Substitutions in an antibody against an Mrr domain protein

The target is a restriction endonuclease type IV Mrr domain-containing protein from Candidatus Bathyarchaeota archaeon.

Target sequence: MSIRRSRTQPYEKGRGFEYKVKRHLEGVGYTVFRSGGSRGPADLVAIKRDEVLLIQCRLHGYLNPKRRERLRVLAGNLGARAILAYREGRRLTLEVIWGGGGGGGR

Starting antibody Fv, numbered sequentially along each chain: VH: EVQLVESGGGLVQPGGSLRLSCAASGFTLSNHYMTWVRQAPGKGLEWVSYIQPFAEHTYYADSVKGRFTISRDNSKNTLYLQMNSLRAEDTAVYYCARIGVDIDSSAFDVWGQGTLVTVSS VL: DIQMTQSPSSLSASVGDRVTITCQASQDIEDDLNWYQQKPGKAPKLLIYDTDNLHTGVPSRFSGSGSGTDFTFTISSLQPEDIATYYCQQDYDYQGTFGQGTKVEIK

Structure prediction before any mutation:
């Protein structure tokens, strides 16, 4: 098992941000799972009593068009929300890509 | 026919400004991510900037951040690159390109012919 | 930032030869890799997107493979019209970084 230093490894810098997003969501009451580098459409899955969030973490606020659409479709199929997490200045921002179309139908 | 045509290149002194235009035909520019890519003489391709569809979000390479501004005019179906505080290292052929074919791609699927910008005393 | 390293920087081969170009990303980019062809004096042209999908109208002698950090571009039987510089490009992050290019020539 190797420990990567965040400052010298671009991949580790991205992982550091994933952990910050995870800790934030845990702090507001979600149970959060990381995908662990598998090729799934989400970096994190956050679960609360009545909510499922599918979250992609991108430090600079970019998620390419194909991955935005894949996340949106998966969220729609599952009745989940599709979230892009990024840093804007010093603020963590959670952009809703898809608000759970089934849920919107109340 | 889908087409992109760049214009506005030319010779400019260091510290000067230039605005490039990219006219789109055969598709609605505002429905796509649009990008600028440059290529210095004898060198490889370098991404410069892109703009999201429908949104105001823009992104820039570090080498041009604060000096270049990407924008579009949807009524003219035209993309722009405003280049200020030009430097010799900005000398390149500038291409505009369209990003994405469908949900299957984020590649640059349509390119213009390029316009040459020369920054020289 | 994601760095893209192509190998080789140039090559020379005969018509009919199998040509292989590799591209290595400095981090896992999943399958977010594209290949472009640029002929002298012309704009780049998309050949392959999302690692292994041929763009419309691209001949089947072109192919791509790989995942994660290591990617390969292949021309199964080099033709005279394939003289060009080939670029890989990641679209995983916002910078859309290109490899430095591989110049392919015919002997």
């Amino acid at each position: 098992m190797s420990i990567r230093r965040s400052r010298t490894q671009p991949y580790e810098k991205g992982r550091g941000f994933e952990y910050k997003v995870k800790r934030h969501l845990e702090g507001v009451g979600y149970t959060v799972f990381r995908s662990g580098g598998s090729r799934g459409p989400a970096d994190l899955v956050a679960i609360k009593r009545d909510e499922v969030l599918l979250i992609q973490c991108r430090l600079h606020g970019y998620l390419n068009p194909k991955r935005r659409e894949r996340l949106r479709v998966l969220a729609g199929n599952l009745g989940a929300r599709a979230i892009l997490a990024y840093r804007e200045g010093r603020r963590l921002t959670l952009e809703v890509i898809w608000g759970g179309g089934g849920g919107g139908g109340r | 026919e889908v087409q992109l045509v760049e214009s506005g290149g030319g010779l400019v002194q260091p510290g000067g400004s230039l605005r490039l235009s990219c006219a789109a035909s055969g598709f609605t520019l505002s429905n796509h991510y649009m990008t600028w890519v440059r290529q210095a003489p004898g060198k490889g391709l370098e991404w410069v900037s892109y703009i999201q569809p429908f949104a105001e979000h823009t992104y820039y390479a570090d080498s041009v951040k604060g000096r270049f501004t990407i924008s579009r005019d949807n009524s003219k179906n035209t993309l722009y690159l405003q280049m200020n505080s030009l430097r010799a290292e900005d000398t390149a052929v500038y291409y505009c390109a369209r990003i994405g074919v469908d949900i299957d791609s984020s590649a640059f699927d349509v390119w213009g012919q390029g316009t040459l910008v020369t920054v020289s005393s | 930032d994601i760095q893209m390293t192509q190998s080789p920087s140039s090559l020379s081969a005969s018509v009919g030869d199998r040509v292989t170009i590799t591209c290595q990303a400095s981090q896992d980019i999943e399958d977010d890799l594209n290949w472009y062809q640029q002929k002298p004096g012309k704009a780049p042209k998309l050949l392959i997107y999302d690692t292994d999908n041929l763009h419309t109208g691209v001949p089947s002698r072109f192919s791509g493979s790989g995942s994660g950090t290591d990617f390969t571009f292949t021309i199964s039987s080099l033709q005279p019209e394939d003289i060009a510089t080939y670029y890989c490009q990641q679209d995983y992050d916002y910078q859309g970084t290109f490899g430095q290019g591989t110049k392919v020539e015919i002997k």

Every structure and outcome here is computed, with nothing measured in a laboratory.

The first mutant changes heavy tyrosine 59 and light tyrosine 94, both to threonine, and is predicted to weaken binding. Light Tyr94 originally rests against target Tyr62, while heavy Tyr59 only grazes target Gly61 and Tyr62. The mutant cannot be placed reliably, but threonine is probably too small to replace the packing of an aromatic ring. The starting design remains the incumbent, the best so far and the parent of the next mutant.

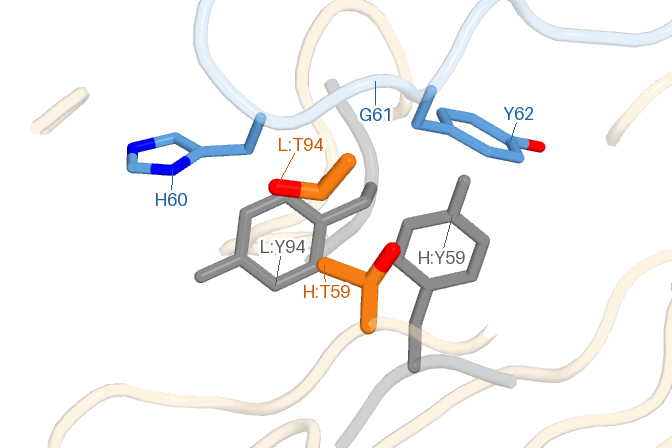
Light tyrosine 94 and heavy tyrosine 59 to threonine near target His60, Gly61 and Tyr62, with old side chains gray, new ones orange and target residues blue. The close-ups each come from a single predicted structure, whose polar contacts are dashed; only those that persist from model to model count as bonds in the text.

Heavy tyrosine 33 to histidine, together with heavy glycine 100 to alanine, is computed to be favorable. The smaller histidine ring still lies against target Pro65, and alanine brushes the same proline where glycine had no lasting contact. The fit around this nonpolar ring may be snugger, though neither substitution can be credited alone. Both are carried forward.

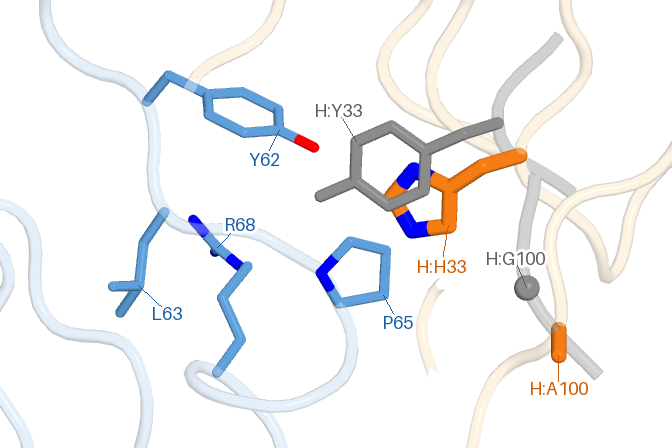
Heavy tyrosine 33 to histidine and heavy glycine 100 to alanine, with target Tyr62, Leu63, Pro65 and Arg68.

With heavy valine 101 to isoleucine, light aspartate 28 to asparagine and light aspartate 32 to asparagine, predicted affinity falls sharply. In the incumbent, heavy Val101 touches target Pro65 and light Asp28 forms a salt bridge with target Arg39. Light Asp32 pairs with target Lys66 and Arg67 and hydrogen-bonds to target Asn64. No dependable pose emerges, but asparagine keeps aspartate's size without its charge, so lost attraction is a plausible cause.

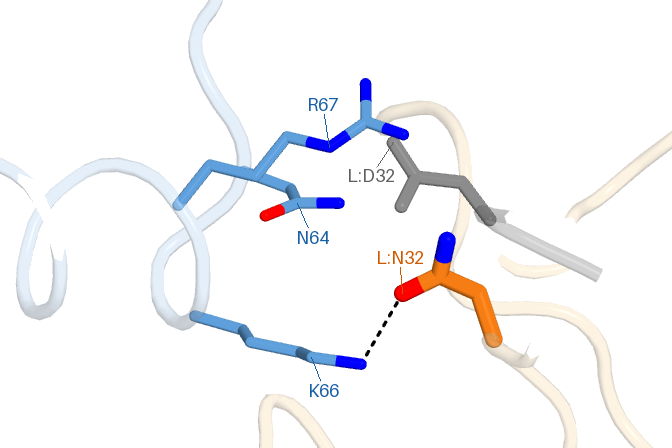
Light aspartate 32 to asparagine, with target Asn64, Lys66 and Arg67.

Pairing light aspartate 32 to asparagine with light aspartate 50 to glutamate is predicted to be severely damaging. Light Asp50 normally forms salt bridges with target Lys66 and Arg70, and glutamate holds that charge farther out. The mutant's placement is uncertain. Two large losses now share light Asn32, which casts suspicion on it without isolating it.

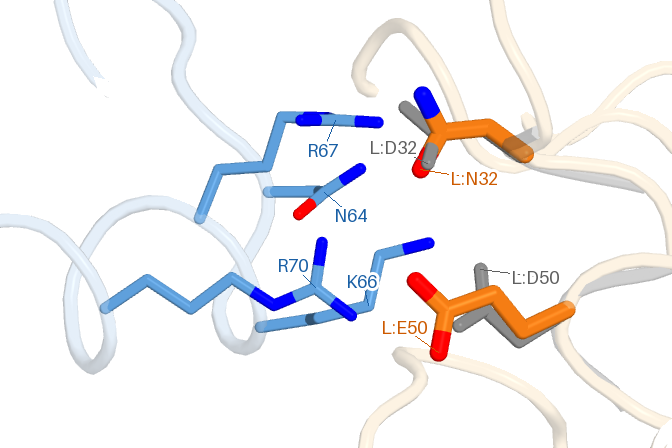
Light aspartate 32 to asparagine and light aspartate 50 to glutamate, overlaid on the incumbent's pose with target Asn64, Lys66, Arg67 and Arg70.

Changing light aspartate 93 and light glycine 96, both to histidine, is predicted to strengthen binding. Light His96 packs against target Tyr62 and hydrogen-bonds to it, where glycine offered no steady contact. Light position 93 stays peripheral, now skimming target His60 as well as Tyr62. Elsewhere, light Asp91 gains a hydrogen bond to target Asn64. Light His96 seems the likelier contributor, since a polar ring suits both the ring and the hydroxyl of tyrosine. Both histidines join the incumbent.

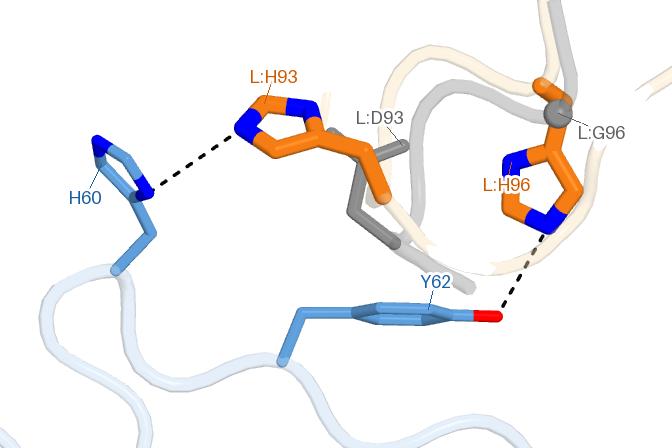
Light aspartate 93 and light glycine 96 to histidine, beside target His60 and Tyr62.

Heavy phenylalanine 54 to aspartate with light histidine 93 to serine is predicted to be neutral. Heavy position 54 goes from no stable contact to a faint one with target Arg106, and light Ser93 still grazes target Tyr62. Neither position appears to carry much of the interface, and the incumbent stays.

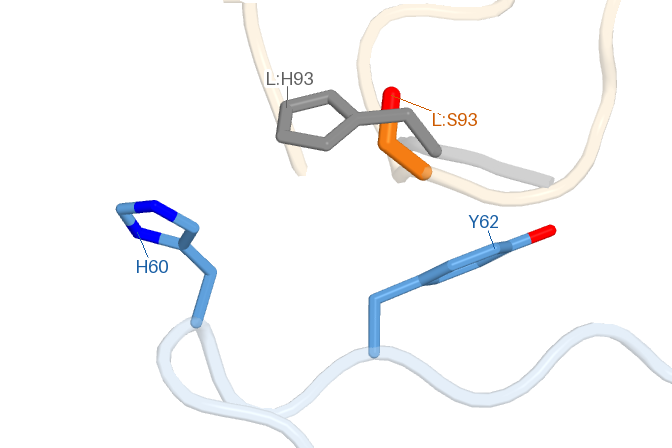
Light histidine 93 to serine, beside target His60 and Tyr62.

The combination of heavy serine 105 to glutamine and heavy serine 106 to glutamate is computed to be highly unfavorable. Heavy Ser105 only skims target Lys66, but heavy Ser106 nestles against target Asn64, Pro65 and Lys66, hydrogen-bonding to the asparagine and the lysine's backbone. The mutant has no trustworthy pose. Glutamate may simply be too long for this niche, despite the positive charge nearby.

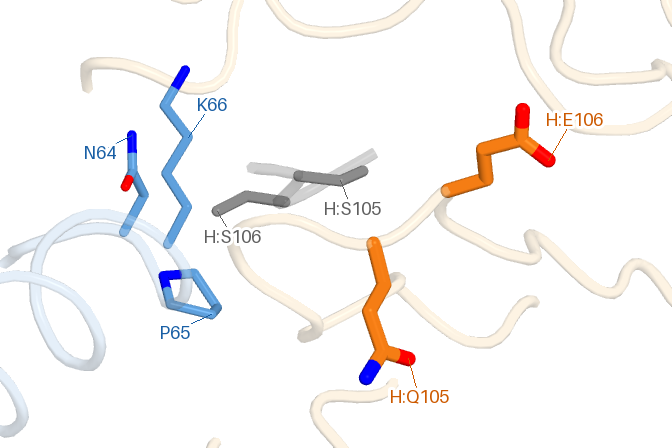
Heavy serine 106 to glutamate and heavy serine 105 to glutamine, overlaid on the incumbent's pose with target Asn64, Pro65 and Lys66.

Next come heavy isoleucine 103 to leucine and light aspartate 91 to tyrosine, and predicted affinity falls steeply. Heavy position 103 trades packing and a backbone hydrogen bond with target Arg70 for contact with target Glu69. Light Tyr91 keeps the backbone bond to target Asn64, loses aspartate's other bond to it and reaches target Lys66. Meanwhile heavy Ser106 loses its hold on target Asn64 and Pro65, suggesting that the ring's new contacts displace more useful ones.

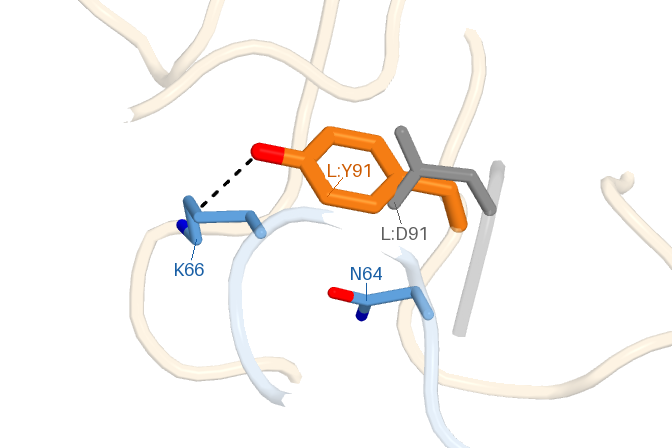
Light aspartate 91 to tyrosine, with target Asn64 and Lys66.

Heavy serine 105 to tyrosine plus light aspartate 31 to glutamine is predicted to be strongly deleterious. Light position 31 gives up salt bridges with target Lys66 and Arg67 and leans on target Arg39 instead. Heavy Tyr105, like the serine, hardly meets target Lys66, but neighboring heavy Ser106 loses its hydrogen bonds to the target. Either disruption could be responsible.

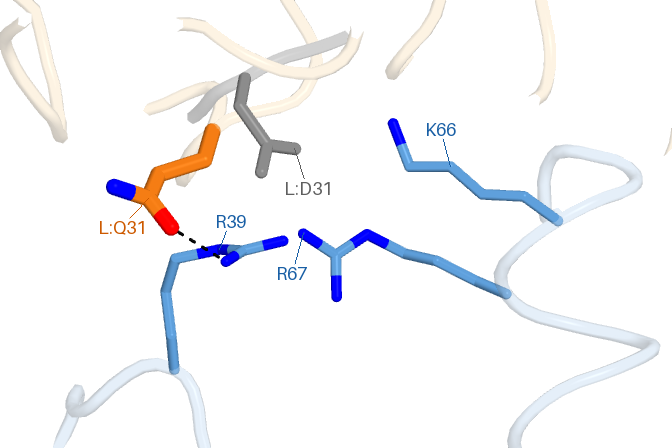
Light aspartate 31 to glutamine, with target Arg39, Lys66 and Arg67.

A mutant carrying heavy serine 106 to leucine and light tyrosine 94 to glutamate is predicted to weaken binding greatly. Leucine brings bulk and no hydroxyl to the niche at target Asn64, while glutamate removes the ring lying against target His60 and Tyr62. Both could hurt, and no reliable pose is available to distinguish them.

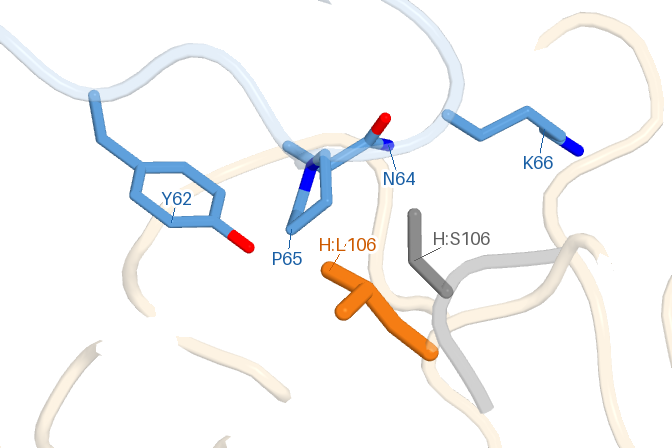
Heavy serine 106 to leucine, with target Tyr62, Asn64, Pro65 and Lys66.

Heavy tyrosine 59 to proline, combined with light aspartate 31 to glutamine, is predicted to be tolerated, with little change either way. Proline gives up the tyrosine's hydrogen bond to the target Gly61 backbone and its packing against target Tyr62, and light Gln31 again forfeits the salt bridges. These contacts therefore look dispensable, which points to heavy Tyr105 and light Thr94 as the likelier causes of the earlier losses. The incumbent is unchanged.

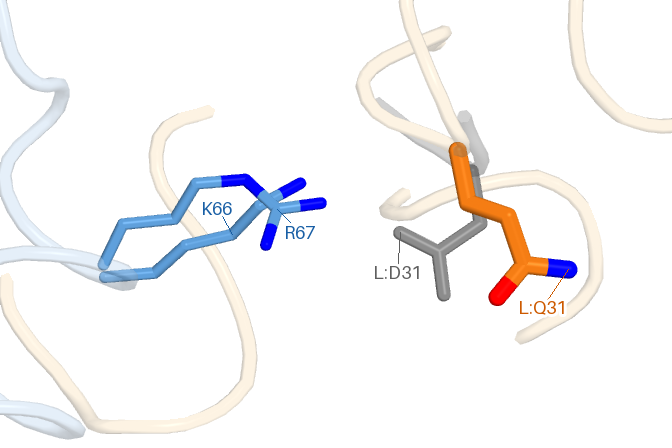
Light aspartate 31 to glutamine, with target Lys66 and Arg67.

Substituting heavy tyrosine 59 to arginine and heavy serine 105 to valine is computed to be very unfavorable. Arginine keeps the bond to target Gly61 but not the packing against target Tyr62. Valine only grazes target Lys66, yet heavy Ser106 again loses its hydrogen bonds. Since heavy position 59 accepted proline, a disturbed loop around heavy Val105 is the more economical explanation, although arginine's charge may also matter.

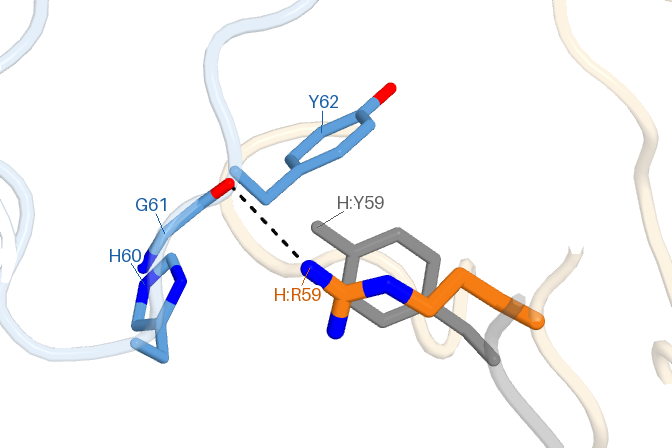
Heavy tyrosine 59 to arginine, with target His60, Gly61 and Tyr62.

After light aspartate 50 to tyrosine and light tyrosine 92 to threonine, predicted affinity falls. Light Tyr50 lies along target Lys66 and Arg70 and hydrogen-bonds to the arginine, but aspartate's salt bridges are gone. Light position 92 makes only glancing contacts before and after. This basic patch of the target seems to prefer a countercharge to extra packing.

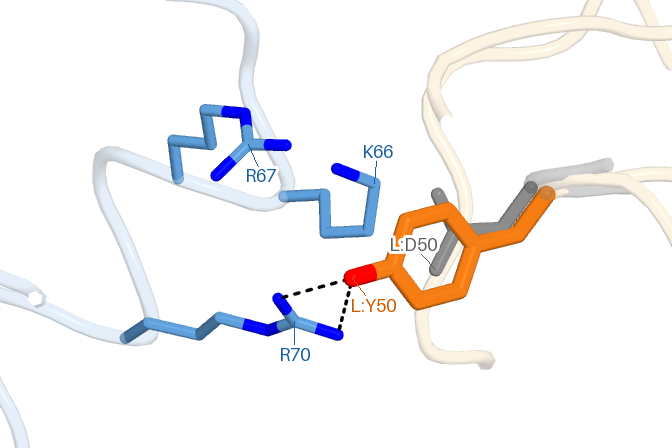
Light aspartate 50 to tyrosine, with target Lys66, Arg67 and Arg70.

Heavy isoleucine 99 to valine with heavy valine 101 to threonine is predicted to be beneficial. The shorter heavy Val99 keeps the contact with target Pro65, and heavy Thr101 brushes that proline, which valine no longer steadily reaches in the incumbent. Heavy Ile103 adds contact with target Glu69, and the light Asp91 backbone bonds to target Tyr62. These modest changes may let the heavy loop settle better, and both are kept.

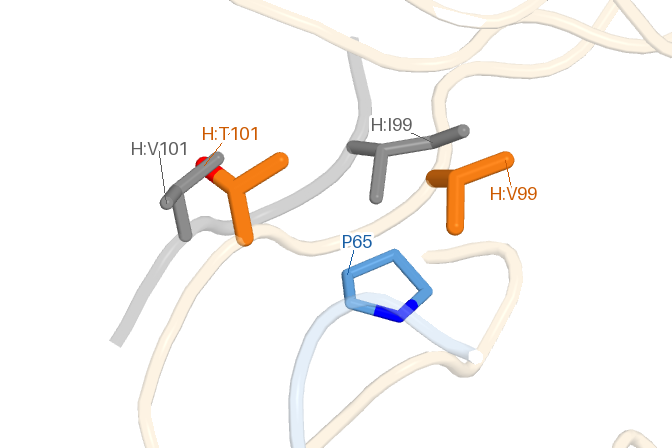
Heavy isoleucine 99 to valine and heavy valine 101 to threonine, around target Pro65.

Light aspartate 28 to glutamate and light histidine 96 to phenylalanine are together predicted to be highly damaging. The antibody adopts a different pose. Light position 28 leaves its salt bridge with target Arg39 for target Leu59 and His60, and light Phe96 meets target Asn64 instead of Tyr62. Phenylalanine cannot make histidine's hydrogen bond, which may matter, but the rearrangement obscures the cause.

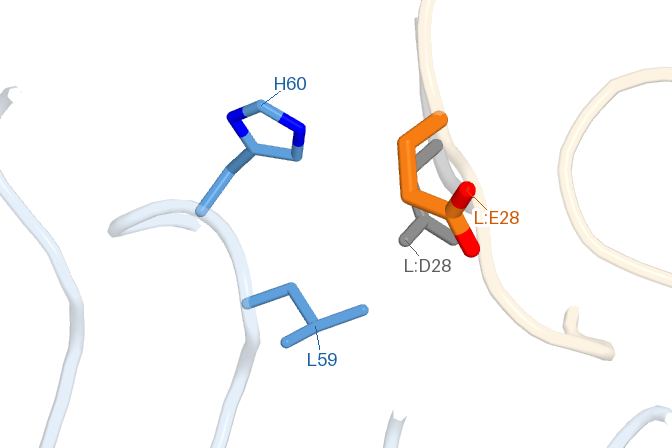
Light aspartate 28 to glutamate near target Leu59 and His60, with the incumbent overlaid on the mutant's pose.

Three heavy substitutions, alanine 55 to glycine, histidine 57 to lysine and aspartate 104 to asparagine, are predicted to be advantageous. Where histidine only skimmed target Tyr86 and Glu95, heavy Lys57 packs against the first, forms a salt bridge with the second and hydrogen-bonds to the target Gly61 backbone. It also sits near the like charge of target Arg68. Heavy position 55 still lacks steady contact, and heavy position 104 still grazes target Lys66 and Arg70, so lysine is the probable but unproven contributor. All three enter the incumbent.

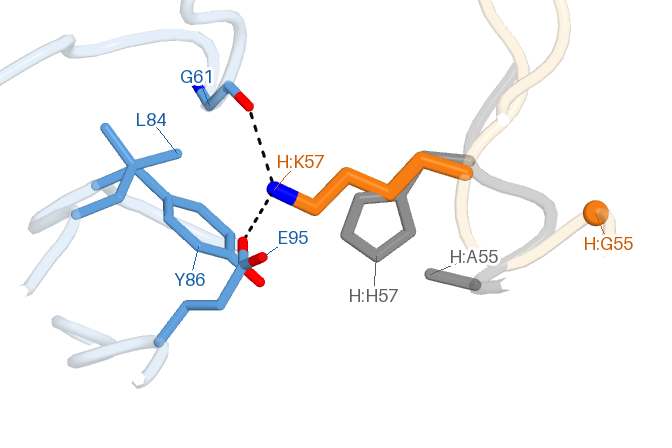
Heavy histidine 57 to lysine and heavy alanine 55 to glycine, with target Gly61, Leu84, Tyr86 and Glu95.

Heavy lysine 57 to threonine alongside heavy serine 105 to valine is predicted to weaken binding severely. The short threonine loses all of lysine's contacts. Valine remains marginal at target Lys66, but heavy Ser106 loses its bond to that residue's backbone, and heavy Val99 leaves target Pro65. Both substitutions may contribute, and neither is kept.

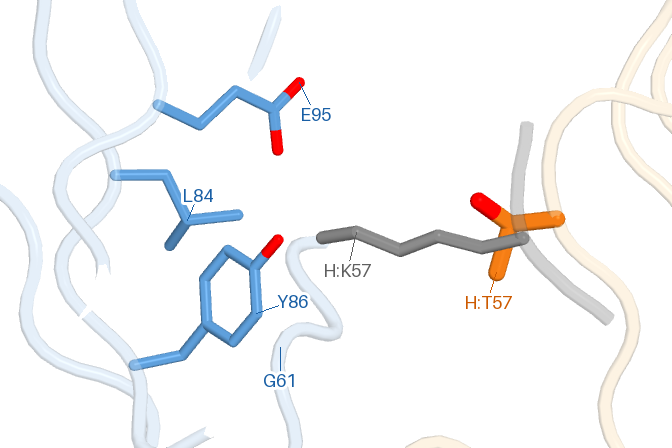
Heavy lysine 57 to threonine, with target Gly61, Leu84, Tyr86 and Glu95.

The best design overall carries heavy His33, Gly55, Lys57, Val99, Ala100, Thr101 and Asn104, with light His93 and His96. It is predicted to bind far more strongly than the start, through a confidently modelled interface.

Final sequence: VH: EVQLVESGGGLVQPGGSLRLSCAASGFTLSNHHMTWVRQAPGKGLEWVSYIQPFGEKTYYADSVKGRFTISRDNSKNTLYLQMNSLRAEDTAVYYCARVATDINSSAFDVWGQGTLVTVSS VL: DIQMTQSPSSLSASVGDRVTITCQASQDIEDDLNWYQQKPGKAPKLLIYDTDNLHTGVPSRFSGSGSGTDFTFTISSLQPEDIATYYCQQDYHYQHTFGQGTKVEIK

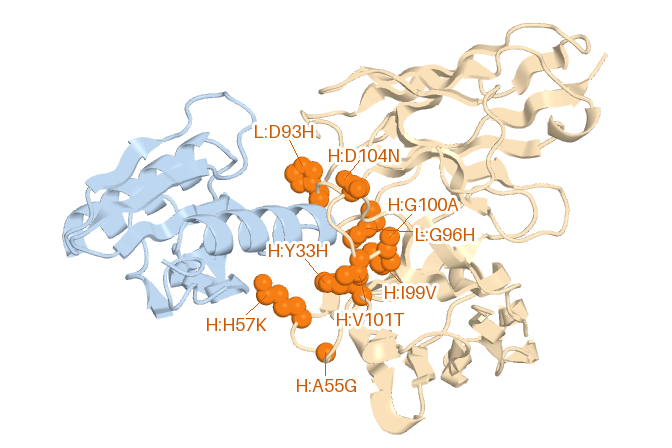
The whole final complex, with the target pale blue, the antibody pale orange and side chains that differ from the start as orange spheres.

For this target, the predictions favor aspartates at light positions 32 and 50, facing the basic helix that bears target Lys66, Arg67 and Arg70. Light Asp28 pairs with target Arg39, whereas light Asp31 appears expendable. Target Tyr62 suits a ring-rich surround of heavy Tyr50, light Tyr94 and the hydrogen-bonding light His96. Target Pro65 is met by the compact heavy His33 and Val99, and target Asn64 by the short polar heavy Ser106 and light Asp91. At heavy position 57, a long, positive lysine reaches target Tyr86 and Glu95.

The predictions argue against neutralizing light Asp32 or Asp50, removing the ring at light position 94, or adding bulk at light position 91 or heavy position 106. They also favor keeping heavy Ser105, which hardly meets the target but seems to hold its neighbor in place. Because every mutant combines substitutions, each of these preferences remains an inference.